# Side-chain replacements in an antibody Fv against copper resistance protein C

Target, copper resistance protein C from Pseudomonas syringae pv. tomato: HPKLVSSTPAEGSEGAAPAKIELHFSENLVTQFSGAKLVMTAMPGMEHSPMAVKAAVSGGGDPKTMVITPASPLTAGTYKVDWRAVSSDTHPITGSVTFKVK

Starting antibody Fv: VH: EVQLVQSGAEVKKPGSSVKVSCKASGGIFSELSISWVRQAPGQGLEWMGGIILDVDPNNYAQKFQGRVTITADESTSTAYMELSSLRSEDTAVYYCARSPPFKAVLLDSWGQGTLVTVSS VL: NFMLTQPHSVSESPGKTVTISCTRSSGSITDTYVYWYQQRPGSAPTTVIYRNSNRASGVPDRFSGSIDSSSNSASLTISGLKTEDEADYYCQSIDLIFQEIVFGGGTKLTVL

Backbone model:
Amino acid sequence: HPKLVSSTPAEGSEGAAPAKIELHFSENLVTQFSGAKLVMTAMPGMEHSPMAVKAAVSGGGDPKTMVITPASPLTAGTYKVDWRAVSSDTHPITGSVTFKVK
Amino acid sequence: EVQLVQSGAEVKKPGSSVKVSCKASGGIFSELSISWVRQAPGQGLEWMGGIILDVDPNNYAQKFQGRVTITADESTSTAYMELSSLRSEDTAVYYCARSPPFKAVLLDSWGQGTLVTVSS
Amino acid sequence: NFMLTQPHSVSESPGKTVTISCTRSSGSITDTYVYWYQQRPGSAPTTVIYRNSNRASGVPDRFSGSIDSSSNSASLTISGLKTEDEADYYCQSIDLIFQEIVFGGGTKLTVL
């Protein structure tokens, strides 16, 4: 089963708007059956229902890496990446990474 | 539990496009993984591509890259497959099929199929 | 891409046993899992076996799936053959390099 090993931005981090988000997994992914969704869950001072953020999802050259590239620069707020990872064992594992943009 | 209902049969001319719909019911649409599989008369099954409704990207078999577009509309719980630049060899029954949340690649529910006939 | 080769047709009498092979042309059959589908005339396929050897819900235990790494193949075995088993059978796997679902060519089973 694939596991999330690390991410940039890291879980719970706060920082400048990233140009891309990287997820690093323990196993090679089957990208045709893997992917992610980027959502915004809060603006500064106001939580809200998850709102989809347009982004492209691609492999990172490294078969263990998934790259999420926002279509537009992220504004200040709280973001969550909901991810799905499938390896050769065909068992989907899901999870999330949350980070803040200041 | 999940039921997939496809649009009706179509007759198309060479060079045109076809868009087949696949409406899902009985499950949570945003959790579905939908594949499109075709079968020419008297022939076997051929995977064309698929979509995972919560994530990107759409994925297409190399044979169909550039001619197939798979999309979904969450508000109507409907997936679509559009095949362009049609040829007589594209005459086939087109199926949508879903994979359950915990068994990727398995196609455990299939639509009834849509016959697309390409003839002059 | 690899191919999955199945016999074009097989036939056998009711009560007997048939085995349908699914041979992978390149790479290893053990790289990932194999799936089996049944398709009756005029109908969509239905699942028989998933992940090599697990029966789908409602599939009788006379259906079994296996892998033979030495012949680079998977097999669907149907014992106690019944006339209702007459159908086309397809194996399926995944090409991990090109990341595509691959079907075998299909086998027409006739029960005489």

All structures and binding effects described here are computed predictions, and laboratory measurements might not agree with them. Numbering is sequential along each chain and follows no antibody scheme.

The site on the target comprises two loop segments, Leu29 to Ser34 and Val86 to Pro92, and neighbouring strands that carry Gly35 to Lys37 and Asp82 to Arg84. In the starting design, heavy-chain CDR-H2 lies against the strands and the first loop, which light-chain CDR-L3 also contacts. The second loop meets CDR-H3 and all three light-chain CDRs. Each step is compared with the parent sequence, meaning the best design up to that point.

## CDR-H2 and the target strands

Step 1 makes the heavy-chain replacement Asp54Ile, where the aspartate only grazes target Lys37. The result is a predicted gain, and Ile54 enters the parent sequence. The isoleucine rests against target Arg84, while heavy-chain Pro57 loses its contact with target Val57. A nonpolar side chain may suit the aliphatic stretch of the arginine, and it is easier to remove from water than a carboxylate.

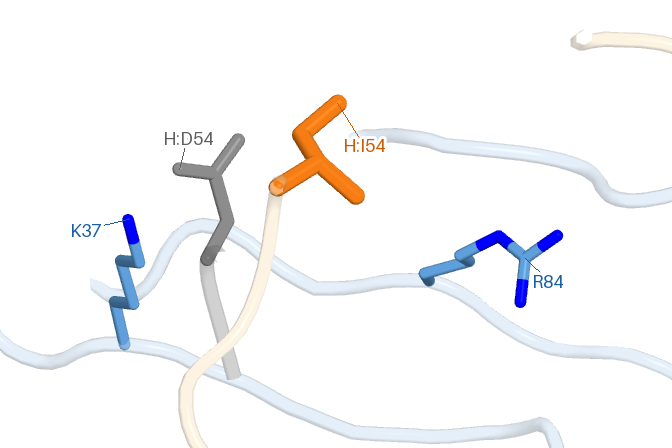
Heavy-chain Asp54Ile, with the old side chain in gray, the new one in orange, and target Lys37 and Arg84 in blue. Each close-up shows one of several predicted models, with close polar atoms joined by dashes; only those that persist from model to model count as bonds in the text.

Step 2, heavy-chain Ile54Ser, exchanges the isoleucine on target Arg84 for a small polar residue. The modelled interface deteriorates, so Ile54 stays. Serine makes only marginal contact with target Lys37. Heavy-chain Val55 and Pro57 pick up contacts, but heavy-chain Ala104 stops packing against target Thr90, and light-chain Arg51 loses its hydrogen bonds to that residue. Both polar residues tried at position 54 trail isoleucine, suggesting a preference for hydrophobic bulk.

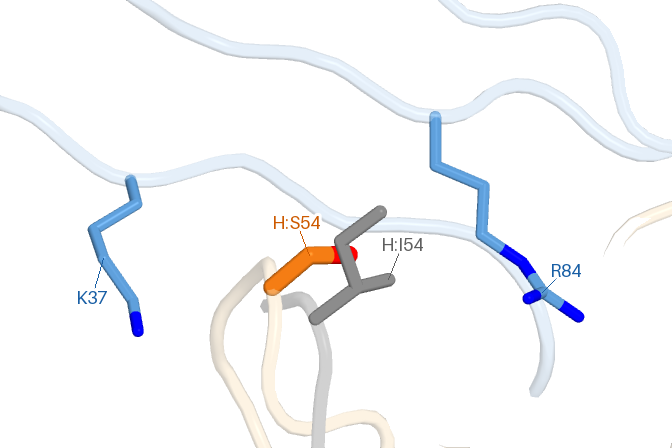
Heavy-chain Ile54Ser, shown with target Lys37 and Arg84.

Step 3 combines heavy-chain Val55Asp + Asn59Leu + Ala104Lys. Val55 lies against target Gly35 and Ala36, Asn59 hydrogen-bonds to the backbone of target Gln32, and Ala104 in CDR-H3 sits among target Val86, Thr90 and Pro92. A large predicted loss follows, and the parent sequence is retained. The Fv can no longer be placed reliably on the target, so its new contacts are unknown. Charges at closely packed positions and the removal of a hydrogen-bonding amide are plausible causes, but their effects cannot be separated.

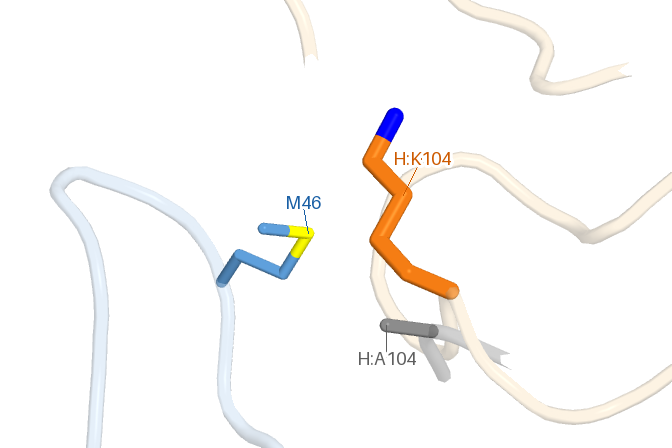
Heavy-chain Ala104Lys, with the earlier binder superposed on the new pose and target Met46 drawn.

## The light chain, CDR-H2 and the target loops

Step 4 is light-chain Arg51Thr in CDR-L2, where the arginine hydrogen-bonds to the backbone and side chain of target Thr90. The predicted effect is positive, and Thr51 is carried forward. The threonine has no persistent contact with the target. Elsewhere, heavy-chain Val55 gains packing against target Arg84 and heavy-chain Ala104 loses packing against target Thr90. These contacts do not explain the gain.

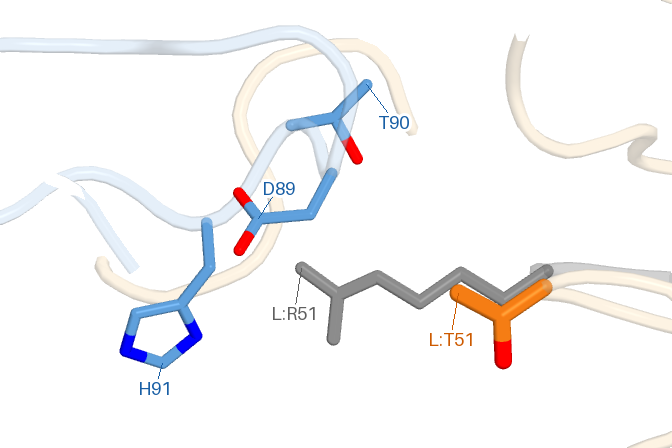
Light-chain Arg51Thr, shown with target Asp89, Thr90 and His91.

Step 5 introduces heavy-chain Pro57Lys + light-chain Tyr33Asn + light-chain Gln99Glu. Pro57 just brushes target Ser34, Tyr33 leans on target Asp89, and Gln99 lies along target Val30 to Gln32, hydrogen-bonding to Thr31 and Gln32. The modelled interface improves greatly, and all three replacements join the parent sequence.

Lys57 hydrogen-bonds to the backbone of target Thr31 and Ser34 and lies against Gln32. Asn33 bonds to target Thr90 and the Asp89 backbone, while Glu99 keeps most of the glutamine's contacts. A backbone bond from heavy-chain Leu53 to target Lys37 is lost. The new hydrogen bonds probably contribute, although this step alone cannot apportion the credit.

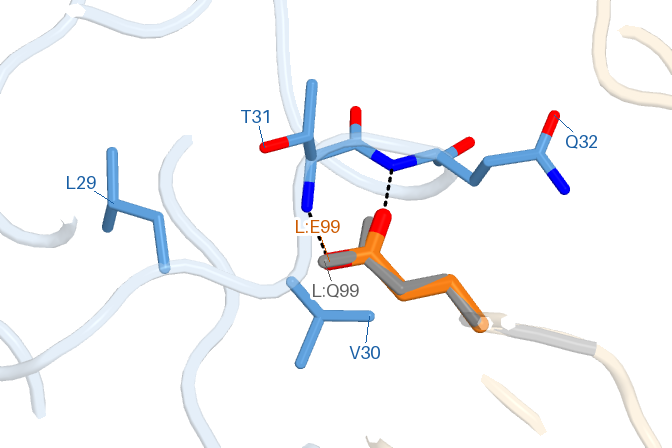
Light-chain Gln99Glu beside target Leu29, Val30, Thr31 and Gln32.

## The heavy chain around target His91 and Phe33

Step 6 tests heavy-chain Phe102Asp. The phenylalanine rests on target His91 and also hydrogen-bonds to it through its own backbone. The predicted effect is neutral, and Phe102 remains. Aspartate keeps the backbone bond but gives up the packing, and heavy-chain Val55 loses contact with target Trp83. The aromatic ring appears to add little.

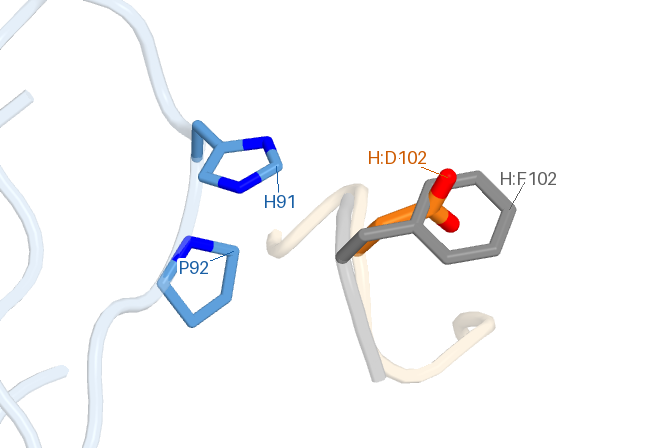
Heavy-chain Phe102Asp, shown with target His91 and Pro92.

Step 7 makes heavy-chain Phe102Asp + heavy-chain Val105Leu + light-chain Phe98Leu. Phe102 engages target His91, Val105 touches target Phe33 and Thr90, and Phe98 scarcely reaches target Gln32. There is no clear predicted gain or loss, and none of the three is adopted. Leu105 keeps the valine's partners, Asp102 only skims target His91 and Pro92, and Leu98 has no lasting contact. Heavy-chain Val55 again leaves target Trp83, and the backbone of light-chain Glu99 loses its bond to target Gln32. Position 105 seems to tolerate a larger aliphatic residue, at least in this combination.

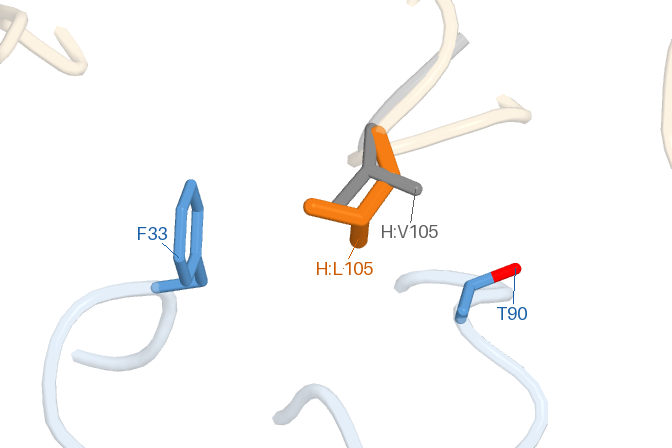
Heavy-chain Val105Leu beside target Phe33 and Thr90.

In step 8, heavy-chain Ile52Gln replaces a side chain that contacts both target Phe33 and Arg84. The outcome is a slight predicted loss, so Ile52 is kept. Glutamine retains only the Arg84 contact. Heavy-chain Val105 also leaves Phe33, and hydrogen bonds to target Gln32 and Ser88 disappear, while heavy-chain Ile54 gains packing against target Arg84 and Thr94. Reduced hydrophobic cover over Phe33 is a likely cost, perhaps partly offset by the added packing.

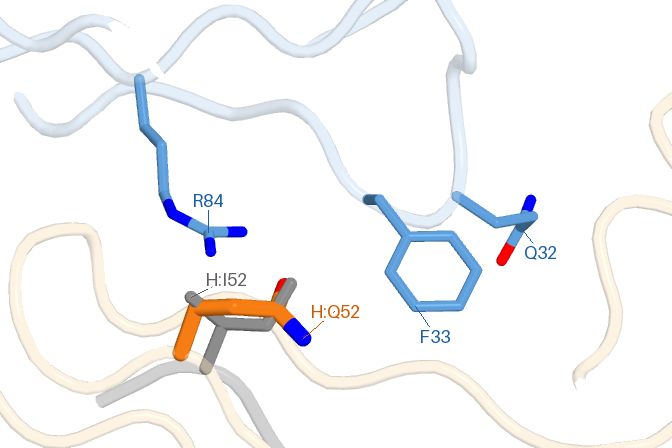
Heavy-chain Ile52Gln, shown with target Gln32, Phe33 and Arg84.

## CDR-L1 and the heavy-chain contacts with the loops

Step 9, light-chain Asn33Tyr, restores the starting residue where asparagine bonds to target Thr90 and the Asp89 backbone. The modelled interface is about as favorable as before, and Asn33 stays. Tyrosine trades those bonds for packing against Asp89, and the backbone of light-chain Glu99 loses its bond to target Gln32. Either kind of contact seems acceptable at position 33, making it an unlikely main source of the gain in step 5.

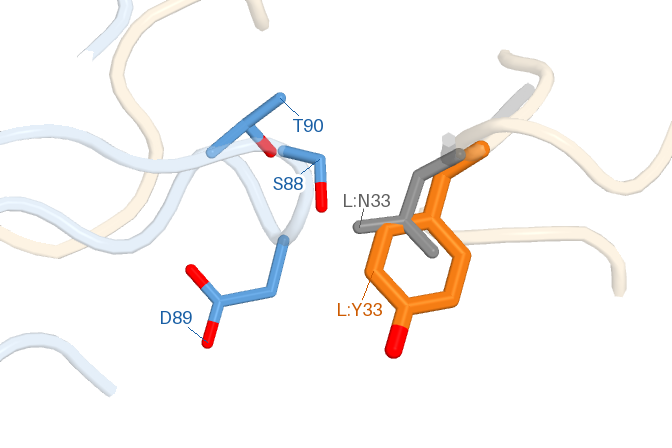
Light-chain Asn33Tyr beside target Ser88, Asp89 and Thr90.

Step 10 is light-chain Asp31Ser, at a residue in glancing contact with target Ser88. The prediction is essentially unchanged, and the parent sequence stands. Serine is just as peripheral and no other contacts shift, so the negative charge here appears unimportant.

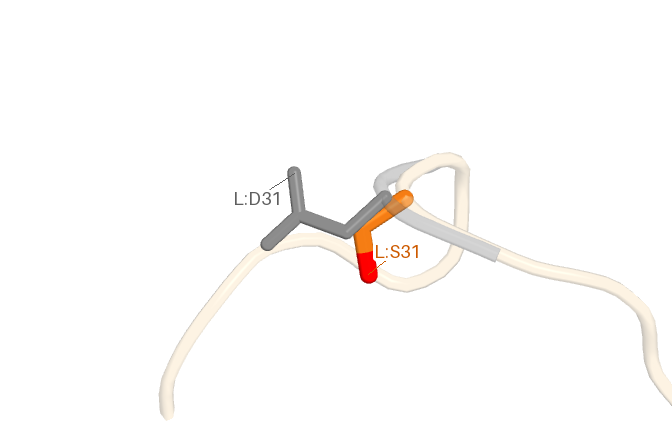
Light-chain Asp31Ser, with no target residue near enough to be drawn.

Step 11 combines heavy-chain Lys57Thr + heavy-chain Pro101Met + light-chain Asn33Tyr. Lys57 bonds to the backbone of target Thr31 and Ser34, Pro101 grazes target Pro92, and Asn33 bonds to target Asp89 and Thr90. The predicted effect is strongly negative, and the set is discarded. Thr57 only skims target Ser34 to Ala36, Met101 stays marginal, and Tyr33 rests on Asp89. Light-chain Ile94 also loses contact with target Phe33. Because Asn33Tyr alone is neutral, the missing lysine bonds are the likeliest cause, though removing the proline could also alter CDR-H3.

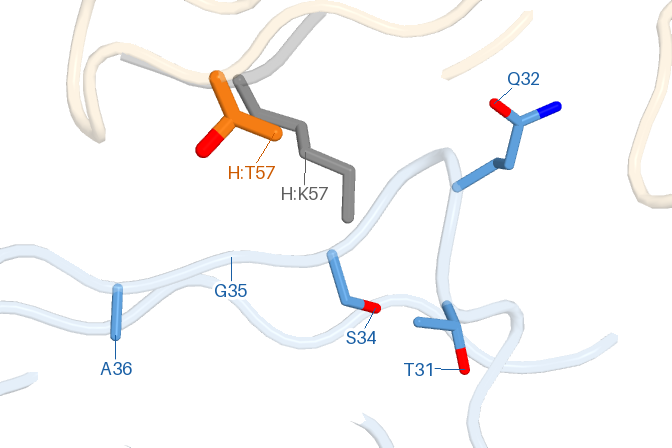
Heavy-chain Lys57Thr, shown with target Thr31, Gln32, Ser34, Gly35 and Ala36.

Step 12 makes heavy-chain Ala104Gln. The alanine contacts target Val86, Thr90 and Pro92, and its backbone pairs with that of Thr90. The modelled interface deteriorates sharply, and Ala104 is retained. Glutamine keeps the backbone bond and the Val86 and Pro92 contacts, reaches target Phe33 and hydrogen-bonds to target Arg84. However, light-chain Ile94 and Ile101 both lose Phe33, with Ile94 now touching Thr90. The longer side chain probably crowds this hydrophobic cluster, at a cost that its own new contacts do not repay.

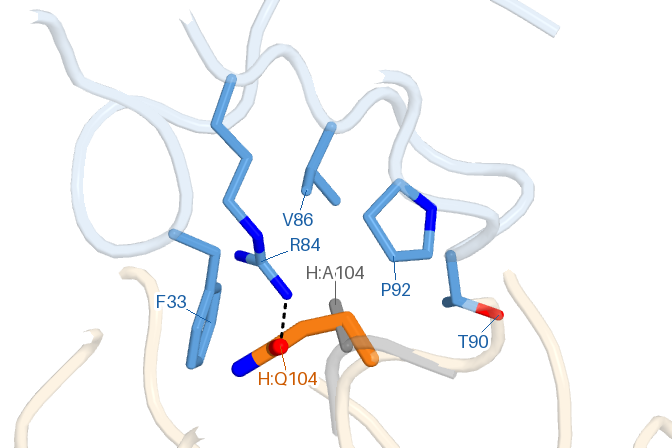
Heavy-chain Ala104Gln among target Phe33, Arg84, Val86, Thr90 and Pro92.

## CDR-L3 and the surroundings of target Gln32 and Phe33

Step 13, light-chain Glu99Gln, returns to the starting residue where glutamate lies along target Val30 to Gln32 and bonds to the Thr31 and Gln32 backbone. The predicted effect is negligible, and Glu99 remains. Glutamine keeps those bonds and hydrogen-bonds to the Thr31 side chain instead of packing against it, while its own backbone loses a bond to Gln32. Reaching the loop backbone seems to matter more than charge.

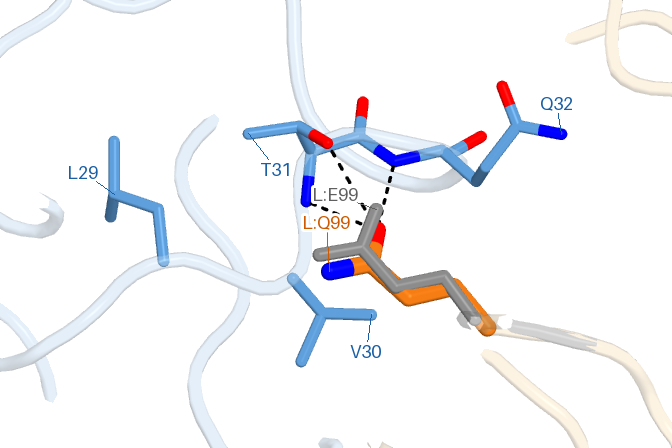
Light-chain Glu99Gln beside target Leu29, Val30, Thr31 and Gln32.

Step 14 tests light-chain Ile101Ala, where the isoleucine sits against target Phe33. This gives a predicted loss, and Ile101 stays. Alanine hardly reaches the ring, and light-chain Ile94 loses it too. Heavy-chain Lys103 gains contacts with target Asp89 and Thr90, while heavy-chain Val105 leaves Thr90. As in steps 8 and 12, poorer aliphatic packing around Phe33 is a likely explanation.

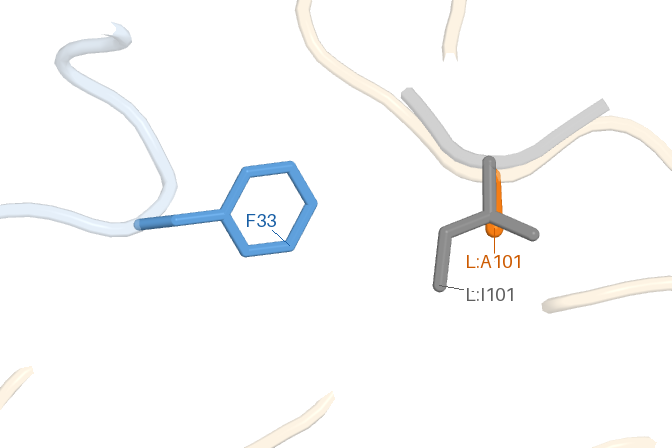
Light-chain Ile101Ala, shown with target Phe33.

Step 15 makes heavy-chain Lys57Gln, replacing the residue that bonds to the backbone of target Thr31 and Ser34 and lies against Gln32. The predicted effect is negative, so Lys57 is kept. Glutamine rests against target Gly35 and Val57 without those bonds, and light-chain Ile94 moves from target Phe33 to Thr90. Lysine's length and ammonium group probably suit the loop's carbonyls in a way that proline, threonine and glutamine do not. With the neutral reversions in steps 9 and 13, this points to Lys57 as the main contributor in step 5.

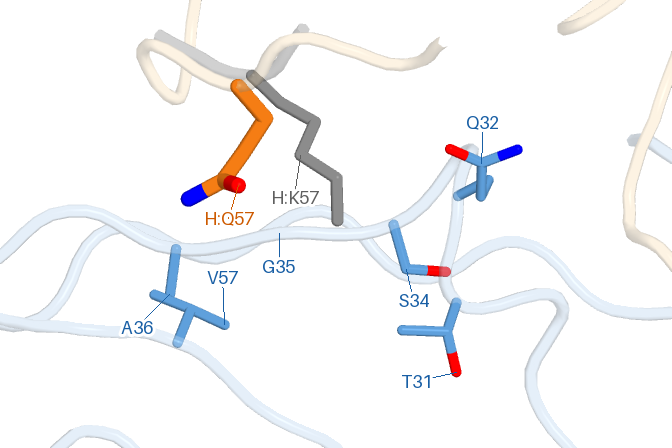
Heavy-chain Lys57Gln, shown with target Thr31, Gln32, Ser34 to Ala36 and Val57.

Step 16 introduces heavy-chain Ser33Tyr + heavy-chain Phe102Leu + light-chain Asn33Tyr. Ser33 in CDR-H1 brushes target Arg84, Phe102 engages target His91, and Asn33 bonds to target Asp89 and Thr90. The modelled interface deteriorates, and the parent sequence is unchanged. Heavy-chain Tyr33 meets target Phe33, Leu102 preserves the His91 contacts, and light-chain Tyr33 rests on Asp89. Extra bulk beside Phe33 may be responsible, but that replacement is not isolated and the contacts show no clear cause.

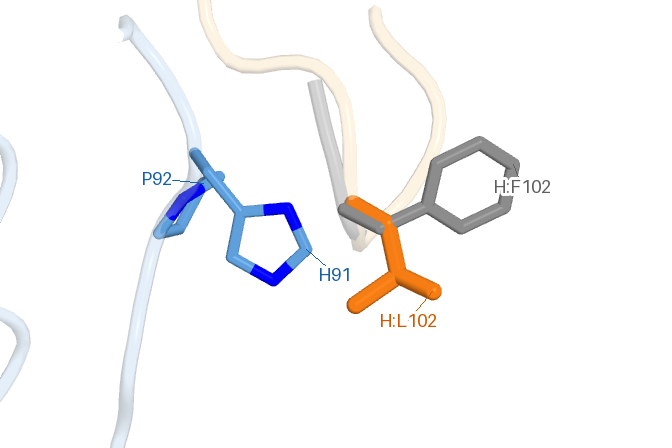
Heavy-chain Phe102Leu beside target His91 and Pro92.

## The complete interface

The best design is the one formed in step 5. It carries heavy-chain Asp54Ile + Pro57Lys and light-chain Tyr33Asn + Arg51Thr + Gln99Glu, and it shows a large predicted gain over the start, with a confidently modelled interface.

Its sequence is: VH: EVQLVQSGAEVKKPGSSVKVSCKASGGIFSELSISWVRQAPGQGLEWMGGIILIVDKNNYAQKFQGRVTITADESTSTAYMELSSLRSEDTAVYYCARSPPFKAVLLDSWGQGTLVTVSS VL: NFMLTQPHSVSESPGKTVTISCTRSSGSITDTNVYWYQQRPGSAPTTVIYTNSNRASGVPDRFSGSIDSSSNSASLTISGLKTEDEADYYCQSIDLIFEEIVFGGGTKLTVL

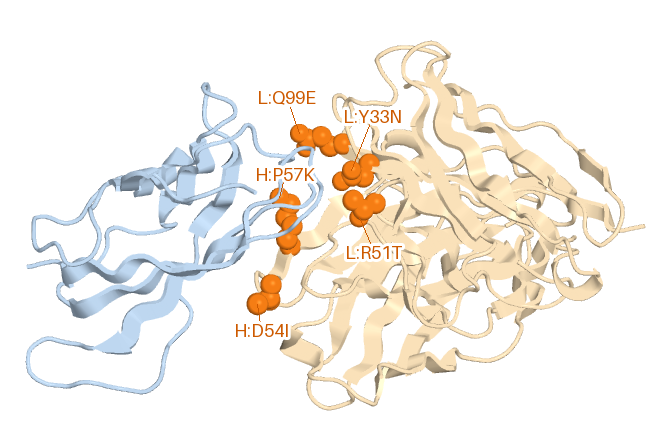
The whole final complex, with the target in pale blue, the binder in pale orange and side chains that differ from the start as orange spheres.

The predictions favor a binder that surrounds target Phe33 with hydrophobic side chains, particularly heavy-chain Ile52 and light-chain Ile101, accompanied by heavy-chain Trp47 and Val105 and light-chain Ile94. They also favor lysine at heavy-chain position 57 to bond with the first loop's backbone, a residue as small as alanine at heavy-chain 104 against the second loop, and a hydrophobic residue at heavy-chain 54, next to Val55 on the strands.

Other positions appear more permissive. Light-chain 99 accepts glutamate or glutamine, light-chain 33 asparagine or tyrosine, light-chain 31 aspartate or serine, and heavy-chain 102 phenylalanine or aspartate. At light-chain 51, threonine is preferred to arginine despite the arginine's hydrogen bonds. By these predictions, the changes to avoid are long side chains at heavy-chain 104, polar residues at heavy-chain 54 and to a lesser degree 52, removal of heavy-chain Lys57, and replacements that thin the packing around target Phe33, even when they add hydrogen bonds elsewhere.